Substitutions in a minibinder against a winged helix-turn-helix transcriptional regulator

The starting design is a 93-residue minibinder with three helices, modelled against a winged helix-turn-helix transcriptional regulator.

Target sequence: MNVYILYMEADRSIFVETFGGAPYVRVLDFLLTFRDFDYSKSQVAKEAGVARATIEKIWKTLLNKGFIAKTRIIGRATMYKLNTKNPEIKALLELDFKISQAKTEEAFNKDKQKILA

Starting design: ESFSRKELAAKFELFRQDVQKSDEETIARFAGMPNGDRAIEMYETAVEEFNDFVDELNALVAADPDDDEDAVKELFKKYGHALARLQKLLAAR

This is the structural model for those sequences.
């Protein structure tokens, strides 16, 4: 019997596991993980593993929906951060937490059910 | 439901050891990212809170063999954000 552990060596977050690894989801996952920091568009594309042409479309969508907000300009780069004042983003942060919590409880319950058998 | 709290504590102790074994690699990975120093601080804080969770779980095991599920569930609730944060950081490295 293997030991079930809370994604000790996970290659991707529970968010990506739940919704799939399309570029849009990977960008959201990065922004959710590092919501307290700001980043340039290019930095997010690099860290989320998204091609430059693809990030251009995603960034326009995120700005149009109000999911990211400009914070500052550093040299020639505009910096952005997840817009935690947006009610949809607040709901998404809560969802991200709740699916992680559910996976933790699922792991606990599976070990309990195995022992009861 | 006679789930053993000793077994649960042992599983999380193994998880603590695995996190510890990969700690230098995890820190090195975050050091190479934009905002790396702050990501490292976030990771170290999450690990510290996780260690507190494991310590409190061990204390539950020591305190009362007739304990019900509610104490364990409350502990998971108390540390829910810390556990989730550590998971996301380990996946992000």
């Amino acid at each position: 019997m293997n030991v079930y552990i809370l994604y000790m060596e996970a290659d991707r977050s529970i968010f990506v596991e739940t919704f799939g690894g399309a570029p849009y989801v990977r960008v959201l996952d990065f922004l959710l993980t590092f919501r307290d920091f700001d980043y340039s568009k290019s930095q997010v594309a690099k860290e989320a593993g998204v091609a430059r042409a693809t990030i251009e479309k995603i960034w326009k969508t995120l700005l149009n929906k109000g999911f990211i907000a400009k914070t500052r300009i550093i040299g020639r780069a505009t910096m952005y951060k997840l817009n935690t004042k947006n009610p949809e983003i607040k709901a998404l942060l809560e969802l991200d937490f709740k699916i992680s919590q559910a996976k933790t409880e699922e792991a606990f319950n599976k070990d309990k059910q195995k022992i009861l058998a | 439901e006679s789930f053993s709290r000793k077994e649960l504590a042992a599983k999380f102790e193994l998880f603590r050891q695995d996190v510890q074994k990969s700690d230098e690699e995890t820190i090195a990975r975050f050091a190479g990212m934009p905002n790396g120093d702050r990501a490292i601080e976030m990771y170290e804080t999450a690990v510290e809170e996780f260690n507190d969770f494991v310590d409190e779980l061990n204390a539950l095991v020591a305190a009362d063999p007739d304990d019900d599920e509610d104490a364990v569930k409350e502990l998971f609730k108390k540390y829910g954000h810390a556990l989730a944060r550590l998971q996301k950081l380990l996946a992000a490295r």

The binder's first helix touches target M8, E47, F108 and D111, while the following loop and second helix lie against target F34, F37 and Y39. Its third helix runs from target F108 past F97 to D29 and F34. All structures and binding changes described here are computed, not measured in the laboratory.

1. Candidate K88->S with R93->I is predicted to fall far below the starting design, the initial running best. Binder K88 forms salt bridges with target D29 and D96, whereas R93 only grazes target E9. The variant cannot be placed reliably, plausibly because serine has neither the charge nor the reach to bridge the acids.

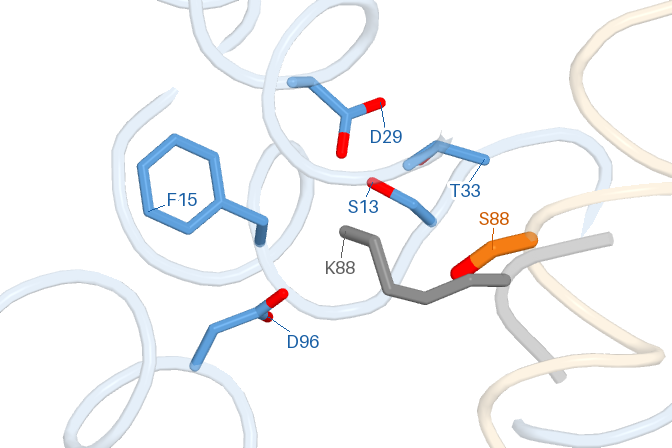
K88->S near target D29, T33 and D96, with the old side chain gray, the new one orange and target residues blue. These views use one predicted model apiece and draw its polar contacts as dashes; the text follows the consensus of the predictions, so the two can differ.

2. For R38->Q with G80->P, we expect much weaker binding than the running best's. Binder R38 rests against target F37, and G80 lies at the margin of target F97. No dependable binding mode emerges. Proline may distort the third helix, although the loss of arginine could also contribute.

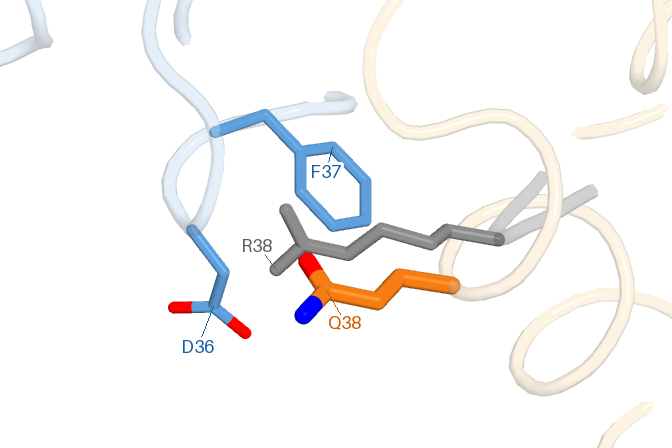
R38->Q beside target D36 and F37.

3. Swapping in R29->N and H81->S is predicted to leave a weaker binder. Position 29 gives up its salt bridge to target E47, and serine scarcely reaches target F97, which the histidine ring covered. Both shorter side chains withdraw from the target, so either may be responsible.

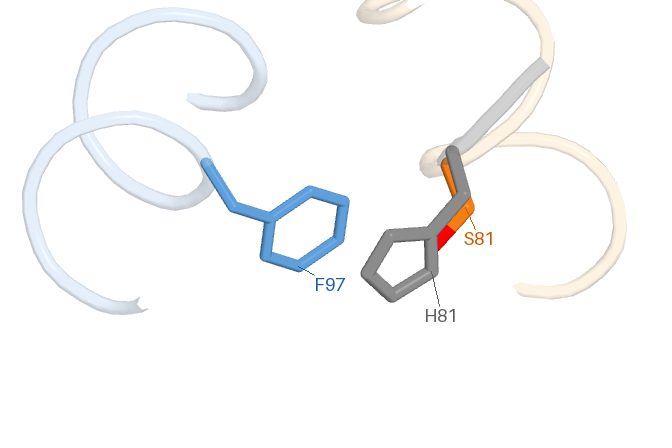
H81->S beside target F97.

4. For M33->N with F76->W, the predicted verdict is strongly unfavorable. Binder M33 nestles among target F30, F34 and E47, and F76 meets target T104 and F108. The variant's placement is uncertain. Polar asparagine may suit the aromatic patch poorly, or tryptophan may be too bulky.

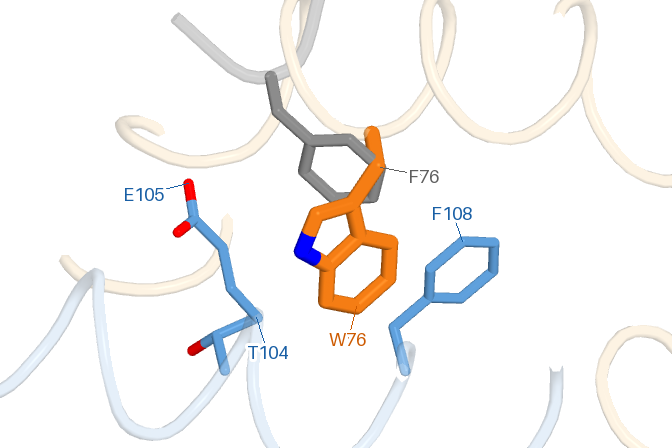
F76->W near target T104, E105 and F108.

5. With D18->A and A84->Y, predicted affinity rises, and this candidate becomes the running best. Binder A18 settles against target Y4 and M8, where aspartate only brushed target I5. Y84 keeps alanine's contact with target F97, extends to D96 and S100, and hydrogen-bonds to R35 and D96. The binder also shifts, reaching target V3, I115 and L116. Removing a charge beside nonpolar residues and adding a hydrogen-bonding ring could each help.

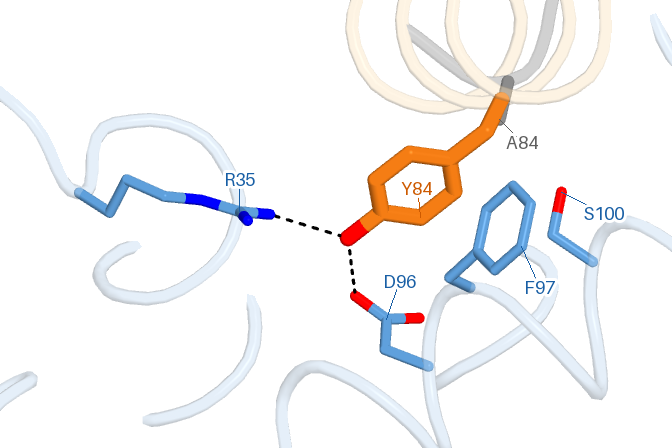
A84->Y among target R35, D96, F97 and S100.

6. Candidate N35->E with R38->Y is predicted to underperform the running best by a wide margin. Binder N35 lies against target F37 and Y39 and hydrogen-bonds to the backbone of D38; glutamate holds none of these contacts, and the binder moves. Y38 still meets target F37. Repulsion between E35 and target D38 is a plausible cause.

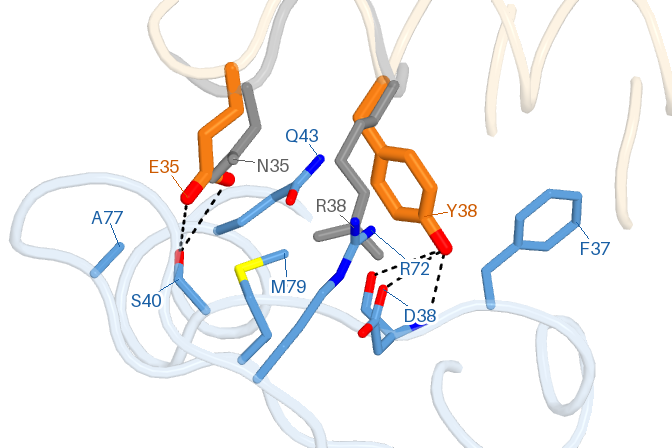
N35->E and R38->Y near target F37, D38 and R72, with the old binder overlaid on the new pose.

7. For L8->V with L83->G, we expect weaker binding. Binder V8 retains target F108 but no longer reaches I115, and the E69 salt bridge to target K112 disappears. Position 83 keeps its backbone hydrogen bond to target Y7. Glycine may loosen the third helix, an effect the contacts alone cannot establish.

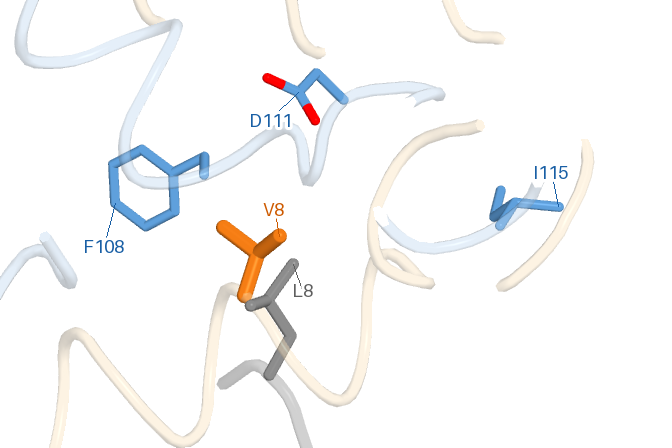
L8->V near target F108, D111 and I115.

8. Introducing F12->L and A18->T should leave an about equally good binder, by prediction, so the running best is retained. Binder L12 keeps target F108 but loses V3, and T18 leaves target Y4 and M8. New contacts from binder F15 to target E9 and from M42 to target F37 may compensate.

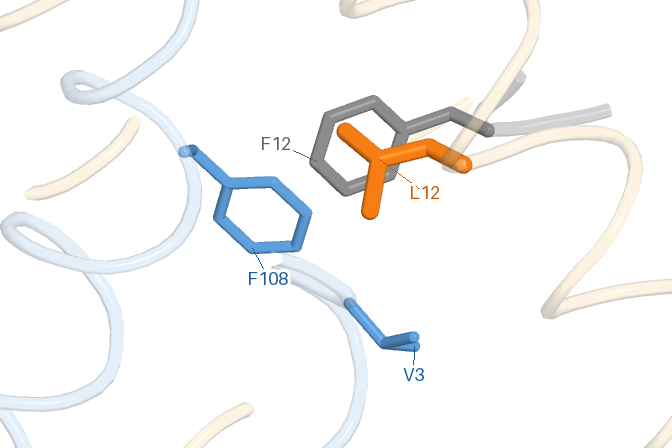
F12->L near target V3 and F108.

9. For K77->T with A92->E, the predicted verdict is neutral, and neither is carried forward. Binder position 77 is peripheral to target Q101 with either residue. E92 preserves the contact with target F34 while bringing a negative charge near D29, which the interface appears to tolerate.

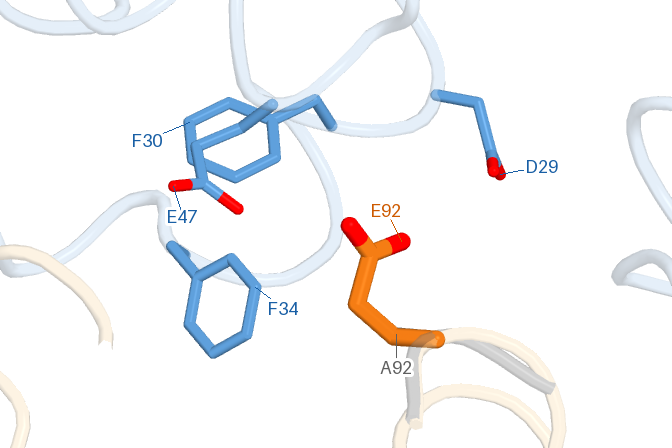
A92->E near target D29, F30, F34 and E47.

10. With F3->W and L89->D, predicted affinity sinks below the running best. Binder W3 trades contacts with target K112 and L116 for glancing ones nearby. D89 abandons target F34 and only skims T33. A short, charged side chain is probably a poor replacement for leucine against an aromatic ring.

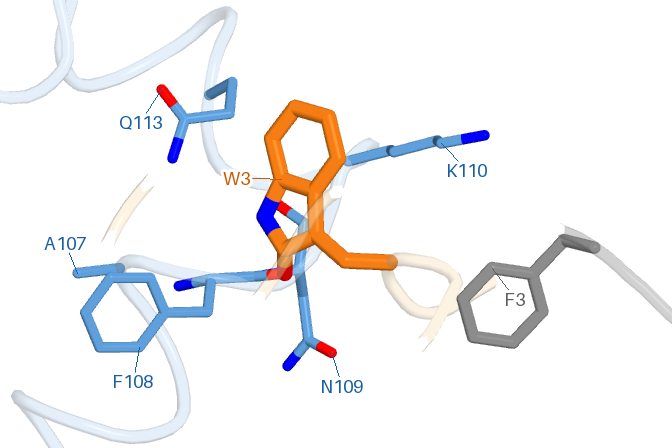
F3->W near target A107, K110 and Q113, with the old binder overlaid on the new pose.

11. Candidate M42->W with Q87->Y is predicted to underperform the running best. Binder W42 moves from target F34 to R35, D36 and F37. Y87 covers more surface and keeps glutamine's hydrogen bond to the target I14 backbone, but loses the one to L6. Binder M33 also leaves target F30. The added bulk seems not to repay these losses.

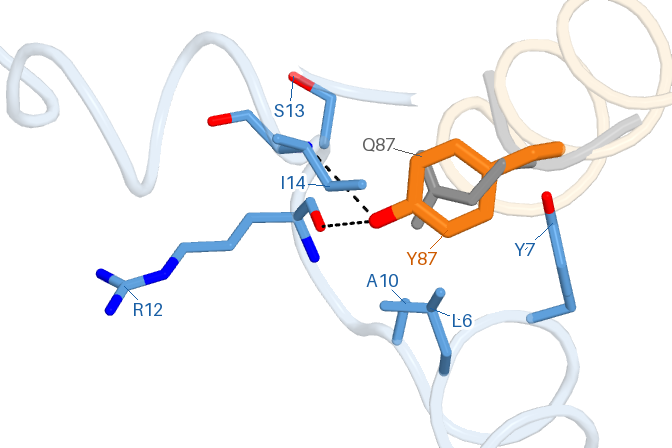
Q87->Y among target L6, Y7, A10, S13 and I14.

12. For N35->H with M42->F, we expect binding on par with the running best, which stays in place. Binder H35 preserves asparagine's contacts and adds a hydrogen bond to target D38. F42 loses methionine's contact with target F34, so a gain and a loss may cancel.

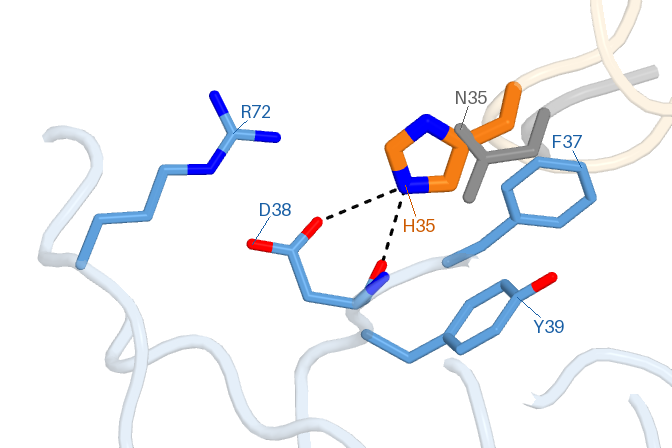
N35->H near target F37, D38, Y39 and R72.

13. Swapping in E69->N and L89->K is predicted to give a much weaker binder. N69 cannot sustain the salt bridge to target K112. Binder K89 still touches target F34 and hydrogen-bonds to the T33 backbone, but, as with aspartate, a charge may be unwelcome beside this ring.

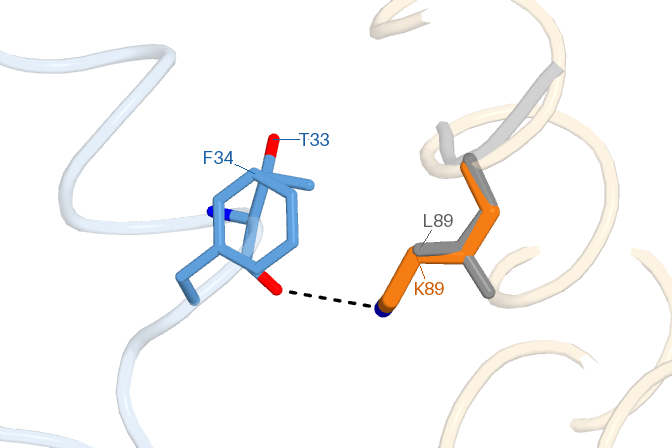
L89->K beside target T33 and F34.

14. For K11->E with R93->W, the predicted verdict is unfavorable. Binder E11 gains hydrogen bonds to the backbone of target M1 and V3 but sits near the like-charged D111. W93 exchanges a hydrogen bond to the target M8 backbone for contact with T33 and F34. The repulsion or the lost bond may outweigh the gains.

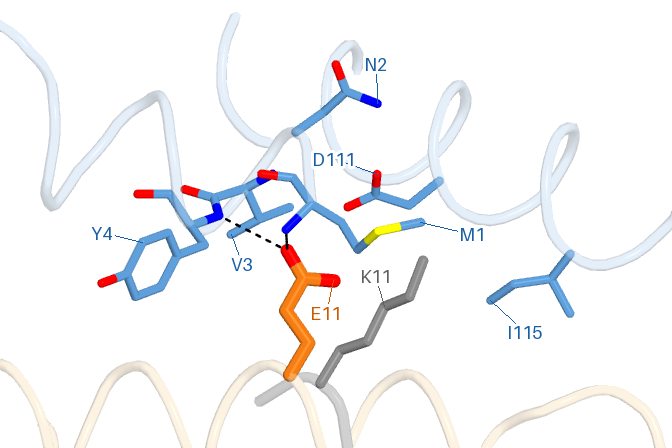
K11->E near target M1, V3 and D111.

15. With F30->I and K88->P, predicted affinity drops far below the running best. Binder position 30 has little target contact to lose. P88 still touches target T33 but forfeits the salt bridges to D29 and D96, and neighboring binder residues release target Y7 and S13. As with serine, the missing charge probably matters, and proline may also bend the helix.

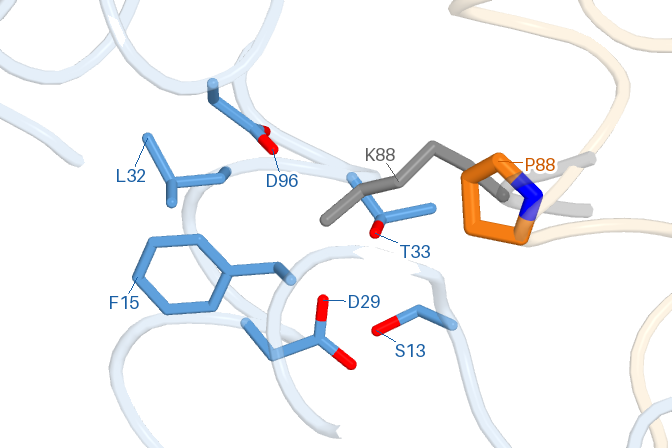
K88->P near target D29, T33 and D96.

16. Candidate N35->K with R85->W is predicted to outperform the running best and replaces it. Binder K35 keeps asparagine's contacts and adds a salt bridge to target D38, despite lying near target R72. W85 rests against target T33 and R35, where arginine had no stable partner. Either gain may offset the loss of contacts with target K112, I115 and L116.

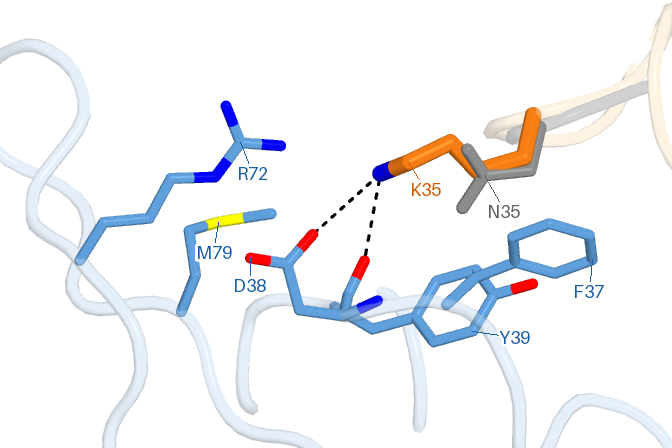
N35->K near target F37, D38, Y39 and R72.

The best design overall is candidate 16, carrying D18->A, N35->K, A84->Y and R85->W. Its interface is modelled with confidence, and its predicted binding is far stronger than the starting design's.

Final design: ESFSRKELAAKFELFRQAVQKSDEETIARFAGMPKGDRAIEMYETAVEEFNDFVDELNALVAADPDDDEDAVKELFKKYGHALYWLQKLLAAR

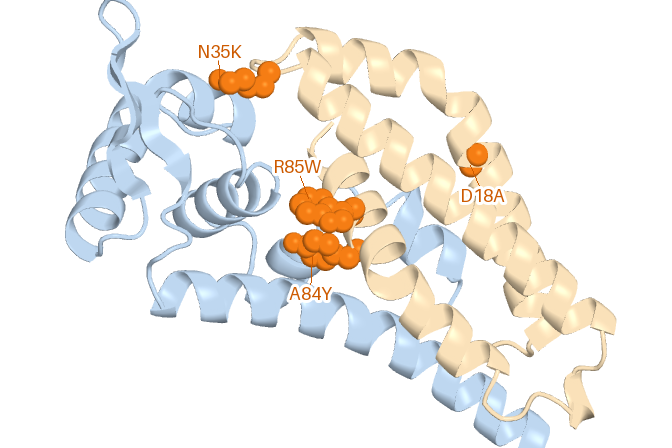
The final complex, with the target pale blue, the binder pale orange and side chains that differ from the start as orange spheres.

Because substitutions were paired, individual preferences remain inferences. The predictions favor positive charge facing the target's acids: binder K88 at D29 and D96, and K35 at D38. Position 35 also appears to accept asparagine or histidine, which keep their hold on target F37 and Y39, but not glutamate.

They also favor nonpolar cover for target F30 and F34, supplied by binder M33, M42 and L89, and ring side chains on the third helix: H81 and Y84 at target F97, W85 at target T33 and R35, and F76 at target T104. Binder Q87 supplies a hydrogen bond to the target backbone, and A18 is compatible with target M8, although threonine seems tolerated. Contacts with target I115 and L116 appear dispensable.

The changes to avoid, on these predictions, are removing the lysine at 88, charging position 89, placing acids at 11 or 35, and putting proline or glycine into the third helix. Extra bulk appears useful mainly where it adds contacts without displacing existing ones.